Target, an SMI1/KNR4 family protein from Chryseobacterium: MKKIHESKNVKLEVELDSNNSFDNIFGKLKFMIDGKDIATNKEKNNLSYFYVDCEHLKSILENNTNIENKLFSIENNEILFLWNGWESYKLNFDSSDEEPENVKFFDRNYFRTGNIFNSFFFDEIMIFYVIESDLVKFKYWYKLNGSEIYEMNVNKDELISSLNSFLIFFNTINNDFKIRM

Starting design, a 75-residue minibinder: MRRFFRRFRRSPRSNRDDALFLYRFLRNYDGVFDDDEDDEDYREFEAILERAENDPSISFIDLIRILRDFLESLQ

Folding the sequences together gives this model.
């Protein structure tokens, strides 16, 4: 694994696959925030999708002093209860049925900030965040048999720096493939 | 979004992973379009998808960036 970034509360490491092409770069990822590796899927996955995730999150962090989320502020056990109801409804979805209010509440508030890690490294978890000035706070839990919400706090500028480090790393490699085209 | 995924999945150039990632990406923009087929913004969305489908110089990542810029302008 190559170390892409290492700071107090963020570590990024990548192991590149041998079969890569322009905008189609694969590898393994370690992404630790506040001592927790949120890239829990340790198989080789598409790093080009993760590049999009990083661009998106960086833009959000740079352009927002505060982001609130009503779902973040309630008790963790209530978050899990609402999520279980949401998941159960979505698995049994009938297009003729109107969504219950608790399902709408979870859906509306989770996806306000929870859809920033879309690459497949994060398939095993639900994760969302708030921004409080210089601090980014995350909550995440495992989709399968998850009974606990994990919490992470990280300085905004530290996180931005880590995202920039990956963006530079990826662009260097990807541009090399573009030139060879 | 249901109409989009049916069309996208039928494309000979799309693959399952691209479709799945795009679906997840578009969840950020749920409700940005009127469901009316005469929605000018929805027509532009479809035009972007068709252009990327027909132009091999536009990578999937390029498509996502183009879509992000467009969709952000609608919010």
């Amino acid at each position: 694994m190559k170390k892409i970034h290492e700071s107090k509360n963020v570590k990024l490491e990548v192991e590149l696959d041998s079969n890569n092409s322009f905008d189609n770069i694969f590898g393994k990822l370690k992404f630790m925030i506040d001592g927790k590796d949120i890239a829990t899927n340790k198989e080789k996955n598409n790093l080009s999708y993760f590049y999009v995730d990083c661009e998106h999150l960086k833009s959000i962090l740079e352009n927002n002093t505060n982001i609130e989320n009503k779902l973040f502020s309630i008790e963790n056990n209530e978050i899990l209860f609402l999520w279980n109801g949401w998941e159960s409804y979505k698995l049994n979805f009938d297009s003729s049925d109107e969504e219950p209010e608790n399902v709408k509440f979870f859906d509306r508030n989770y996806f306000r900030t929870g859809n920033i890690f879309n690459s497949f490294f994060f398939d095993e978890i639900m994760i969302f965040y708030v921004i409080e000035s210089d601090l980014v706070k995350f909550k995440y839990w495992y989709k399968l048999n998850g009974s606990e919400i994990y919490e992470m706090n990280v300085n905004k500028d530290e996180l931005i720096s880590s995202l920039n480090s990956f963006l530079i790393f990826f662009n260097t490699i990807n541009n090399d493939f573009k030139i060879r085209m | 979004m249901r109409r989009f995924f049916r069309r996208f999945r039928r494309s000979p150039r799309s693959n399952r992973d691209d479709a799945l990632f795009l679906y997840r990406f578009l969840r950020n923009y749920d409700g940005v379009f009127d469901d009316d087929e005469d929605d000018e913004d929805y027509r532009e969305f479809e035009a972007i998808l068709e252009r990327a489908e027909n132009d091999p110089s536009i990578s999937f990542i390029d498509l996502i960036r183009i879509l992000r810029d467009f969709l952000e302008s609608l919010q």

The site on the target includes a helical stretch from S48 to H56, a loop from N115 to D123, and neighbours such as D23, W86, D107 and F111, so it mixes aromatic surface with acidic side chains. The binder meets it mainly through helices 2 and 4. All structures and outcomes here are computed, and none has been checked by experiment.

The first trial is R68I, in binder helix 4, where the arginine forms a salt bridge with the target's E55. The result is a large predicted loss, and the starting design remains the current lead. No reliable pose emerges, so any explanation is tentative, but a short, branched hydrocarbon can supply neither arginine's reach nor its polar contacts.

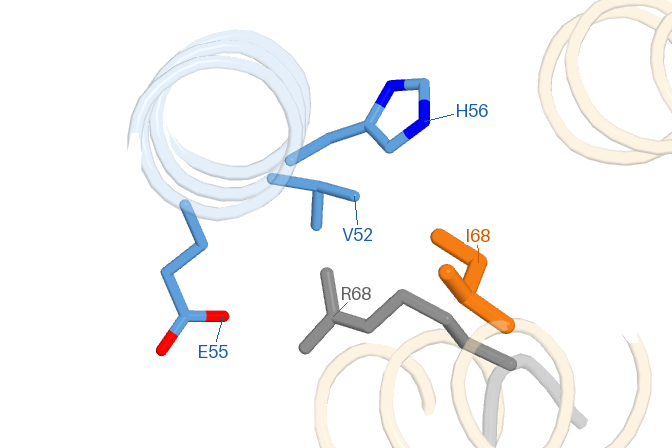
R68I beside target V52, E55 and H56, with the old side chain gray, the new one orange and target residues blue. In every panel, a dashed line is a polar contact in that particular model; the discussion ignores those that don't recur across predictions.

One turn back along that helix, I64K replaces an isoleucine that rests against the target's V52. Predicted affinity decreases sharply, so I64 stays. Again the binder cannot be placed with confidence. Pushing a charge into a hydrophobic contact is the likely problem.

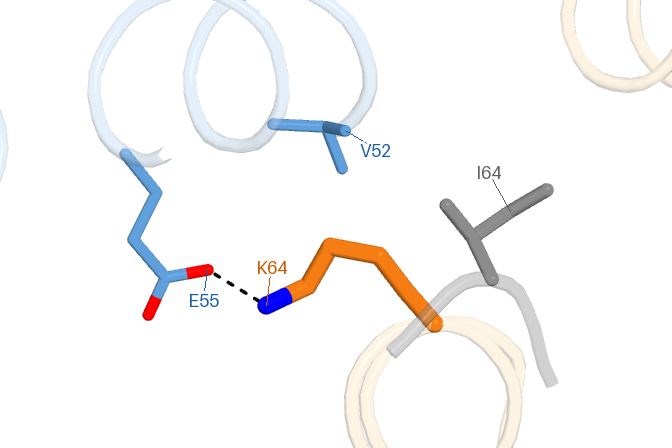
I64K with target V52 and E55.

In helix 2, L20E changes a leucine lying against the target's F120. The modelled interface improves, and this becomes the current lead. E20 still touches F120, so the contacts do not explain the gain. Possibly its methylenes preserve the packing while its carboxylate suits a partly exposed position.

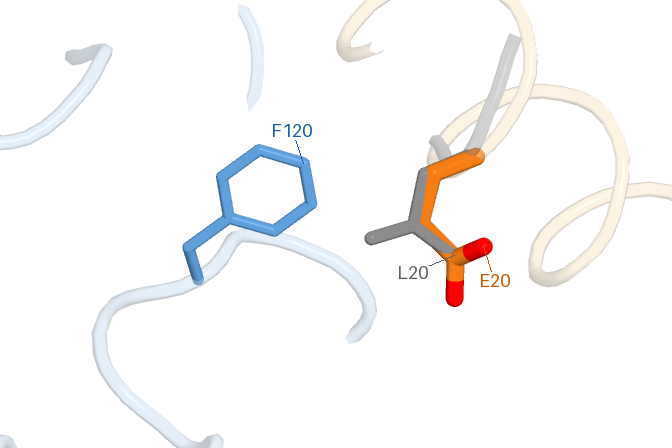
L20E next to target F120.

R65Q+R68Y removes two helix 4 arginines that both form salt bridges with the target's E55, with R65 also packing against and hydrogen bonding to Y51. This is a poorer predicted binder, and neither mutation is kept. Q65 hydrogen bonds to E55 and Y68 to the target's S59, but both salt bridges and the Y51 contacts are gone. Neutral hydrogen bonds probably compensate poorly, though the trial cannot divide the cost between the two changes.

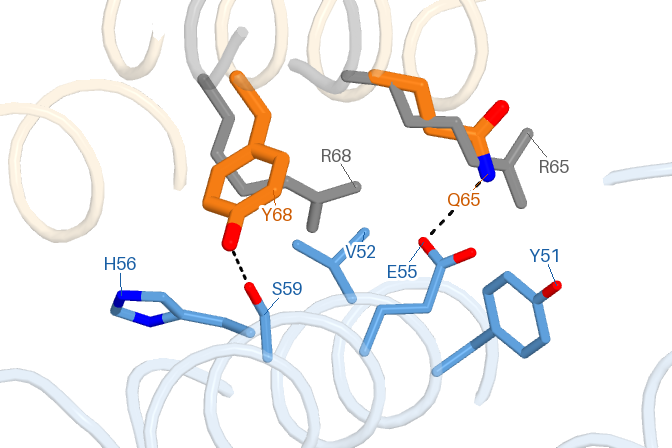
R65Q+R68Y among target Y51, V52, E55, H56 and S59.

F21Y+N28Q alters two positions in helix 2. F21 sits among the target's Y49, V52, N118 and S119, while N28 touches N115 and hydrogen bonds to its backbone. The pair gives a predicted gain and joins L20E in the current lead. Y21 keeps all the ring contacts and adds a hydrogen bond to the target's D53, and Q28 keeps the bond to the N115 backbone. Elsewhere, the binder's R24 loses its backbone hydrogen bond to N115, and R65 its packing on Y51. The new hydroxyl is an appealing explanation, but neither mutation is tested alone.

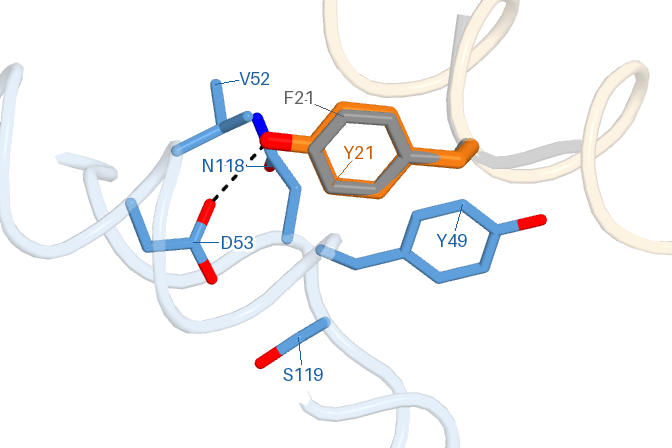
F21Y surrounded by target Y49, V52, D53, N118 and S119.

E72D shortens a helix 4 glutamate that only grazes the target's H56. Predicted affinity is essentially unchanged, and the current lead stands. D72 makes no lasting target contact, which suggests the original one contributes little.

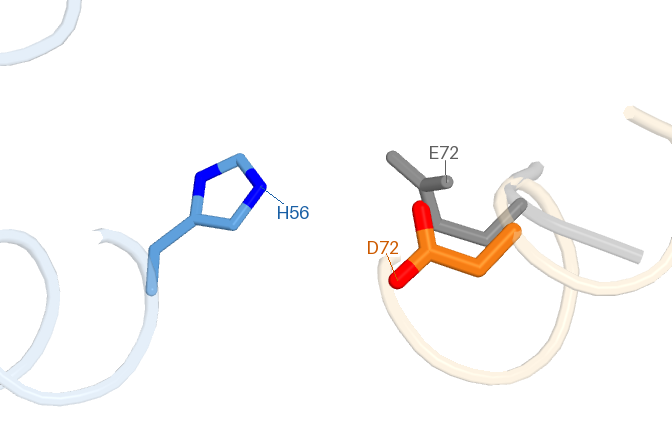
E72D near target H56.

Q28R replaces the binder glutamine that hydrogen bonds to the target's N115 backbone. It brings no clear predicted gain or loss and is not adopted. R28 keeps that bond and also reaches the target's H56 and R112. Placing two positive charges together may cancel whatever the extra packing offers.

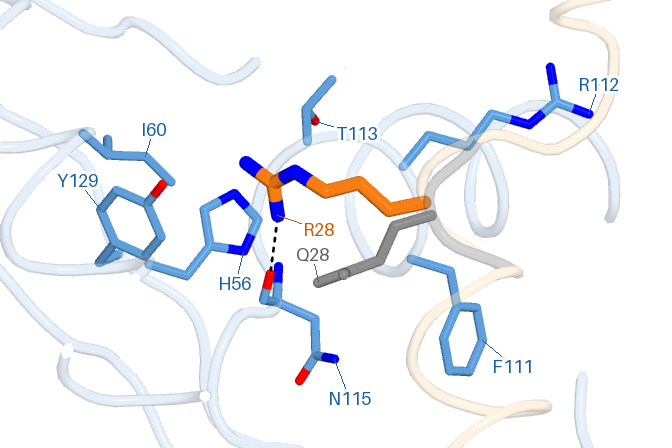
Q28R with nearby target residues including H56, F111, R112 and N115.

E44R reverses a charge in binder helix 3, at a position with no stable target contact. The modelled interface holds level, so E44 remains. The arginine finds no partner either, and is presumably too distant to benefit from the site's acidic residues.

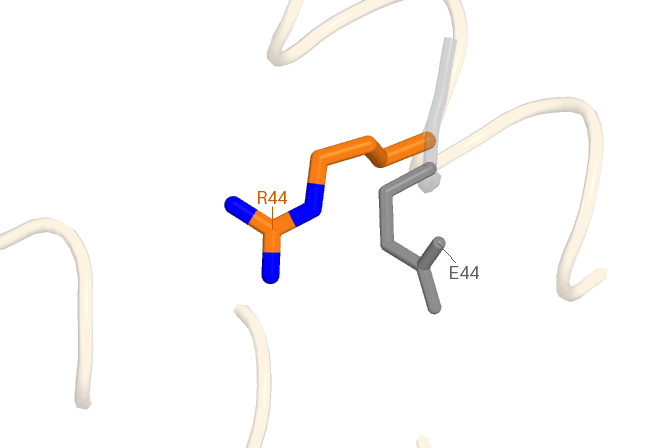
E44R, with no target residue close enough to draw.

Y42F+R68Y pairs a helix 3 position that has no persistent target contact with another change at binder position 68. In the current lead, R68 now hydrogen bonds to the target's V52 backbone and leans on H56, rather than pairing with E55. Predicted affinity stays about the same, and the pair is set aside. F42 remains off the interface, while Y68 keeps the H56 packing. The binder's F25 also reaches H56, and Q28 loses its bond to N115. A flat ring may stand in for arginine against histidine better than isoleucine could, although R68I was tried on a different background.

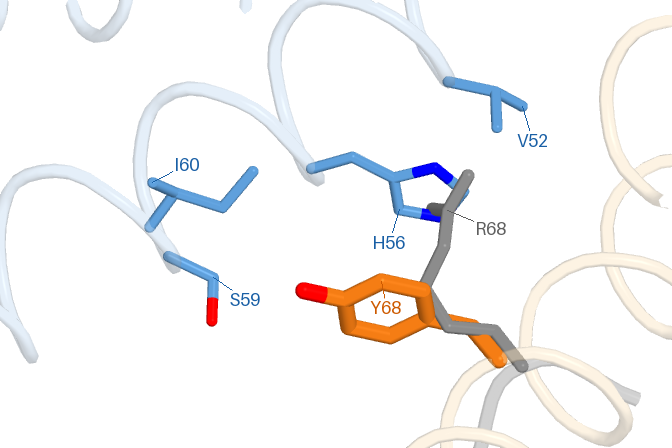
R68Y with target V52, H56, S59 and I60.

Near the start of helix 4, I61H replaces an isoleucine nestled against the target's D23, S48 and V52. The mutation is predicted to destabilize the complex and is dropped. H61 touches Y51 instead, and the binder's S59 loses both its hydrogen bond and its packing with D23. The binder's D62 also moves away from D23, but relieving that repulsion is evidently not enough. A compact aliphatic side chain seems to seat this end of the helix better than a polar ring.

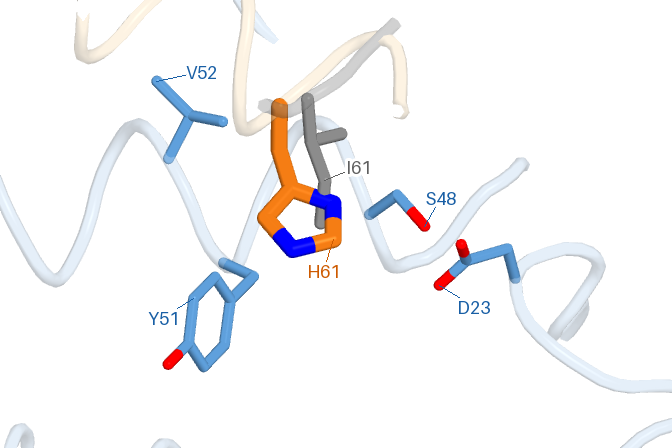
I61H among target D23, S48, Y51 and V52.

R24V changes a helix 2 arginine that packs against the target's N118 and F120, hydrogen bonds to the N118 backbone and forms a salt bridge with D123. The modelled interface deteriorates badly, so R24 stays. V24 touches N118 and makes a backbone hydrogen bond to N115, but the whole binder shifts. I61 now meets the target's Y51, while Q28 and the binder's S59 lose their bonds to N115 and D23. Arginine probably anchors the pose by combining length, hydrogen bond donors and charge, all of which valine's side chain lacks.

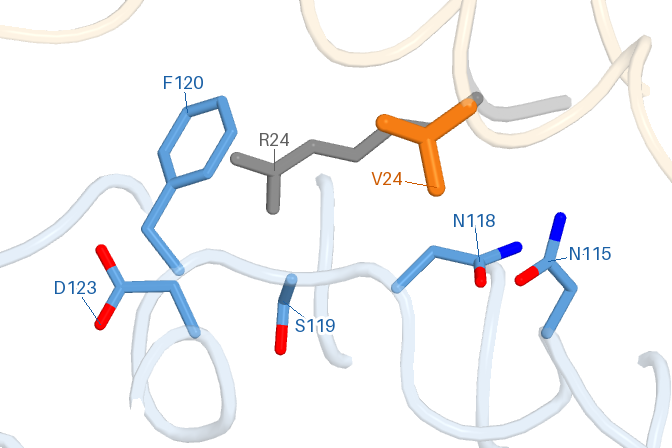
R24V beside target N115, N118, S119, F120 and D123.

D18E lengthens a helix 2 aspartate that hydrogen bonds to the target's Y49 through both its side chain and its backbone. The predicted effect is negligible, and D18 is retained. E18 keeps only the backbone bond, and the binder's D17 stops packing on Y49, suggesting some tolerance at this edge.

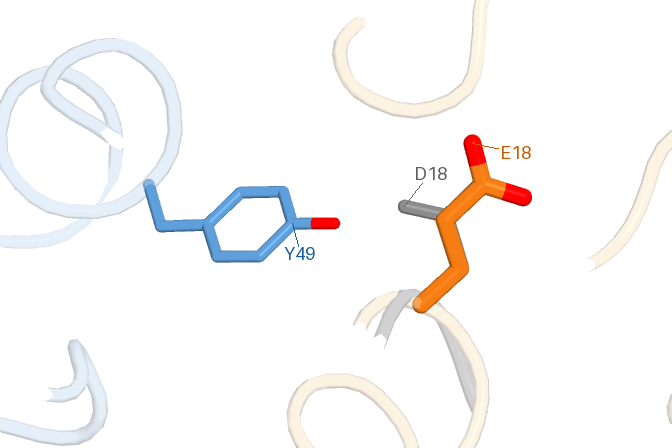
D18E next to target Y49.

Further along helix 2, R27Q replaces an arginine lying across the target's W86 and F111. The variant is neither a better nor a poorer predicted binder, and the current lead is unchanged. Q27 touches only F111, so the reach to W86 appears dispensable.

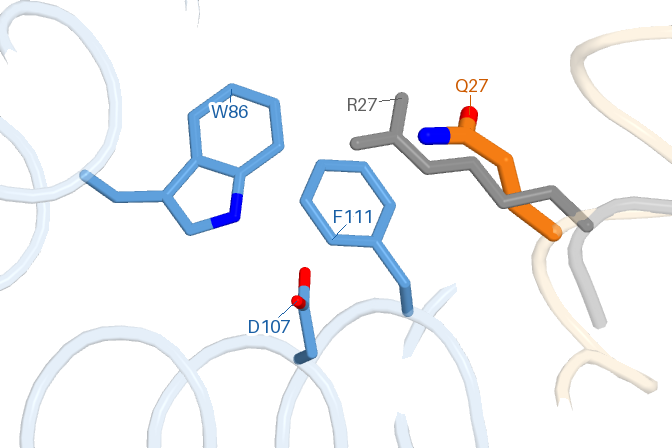
R27Q with target W86, D107 and F111.

R68Y+L71F changes two helix 4 residues: the arginine touching the target's H56 and V52 backbone, and a leucine without a regular target contact. Predicted affinity hardly moves, and neither is carried forward. Y68 packs against the target's H56 and S59 and hydrogen bonds to that serine, while F71 gains no partner. Once more the binder's F25 reaches H56 and Q28 lets go of N115, so the gains and losses may balance. Both level results with Y68 retain R65, which hints that losing R65 hurt in R65Q+R68Y, though the background differs too.

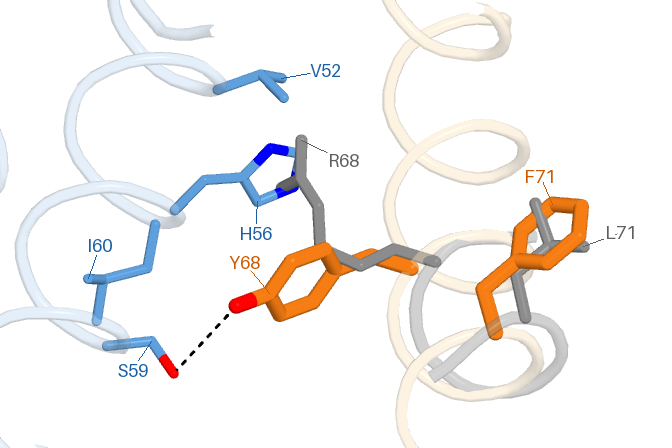
R68Y+L71F near target V52, H56, S59 and I60.

F45A removes a bulky ring from binder helix 3, where it has no consistent contact with the target. Predicted affinity increases, and this becomes the current lead. A45 makes no steady contact either, so the interface offers no direct explanation. Alanine's high helix propensity or a change in the binder's internal packing could be responsible.

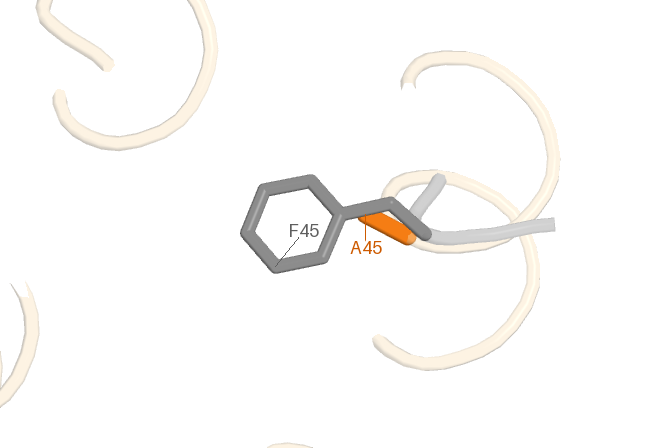
F45A, with no target residue near enough to show.

The best design overall is L20E+F21Y+N28Q+F45A, a far better predicted binder than the start, with a confidently modelled interface.

Final sequence: MRRFFRRFRRSPRSNRDDAEYLYRFLRQYDGVFDDDEDDEDYREAEAILERAENDPSISFIDLIRILRDFLESLQ

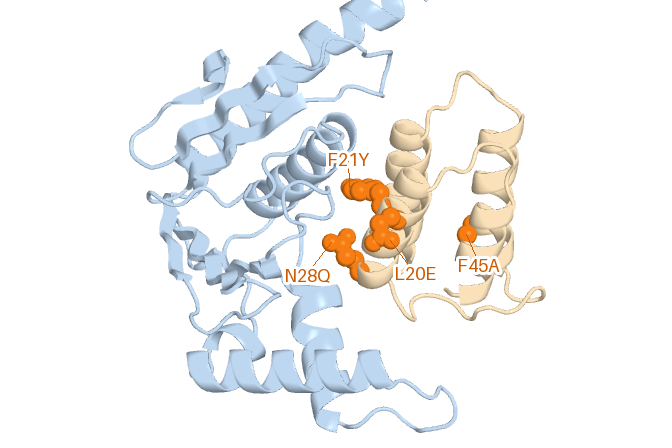
The final complex, with the target pale blue, the binder pale orange and the side chains that differ from the start as orange spheres.

Against this target, the predictions favor a binder with arginine at 24, reaching the target's N118, F120 and D123, and aliphatic side chains at 61 and 64 over V52. They favor tyrosine at 21, filling the space by Y49 and bonding to D53, together with glutamine at 28 on the N115 backbone. Arginine at 65 is worth keeping for E55 and Y51, and 68 takes arginine or, with R65 present, tyrosine against H56. Glutamate at 20 and alanine at 45 are also preferred, for less obvious reasons, while 18, 27, 44 and 72 tolerate the changes tried. The predictions argue against shortening R24, putting polar or charged groups at 61 or 64, using isoleucine at 68, or removing both arginines near E55 at once.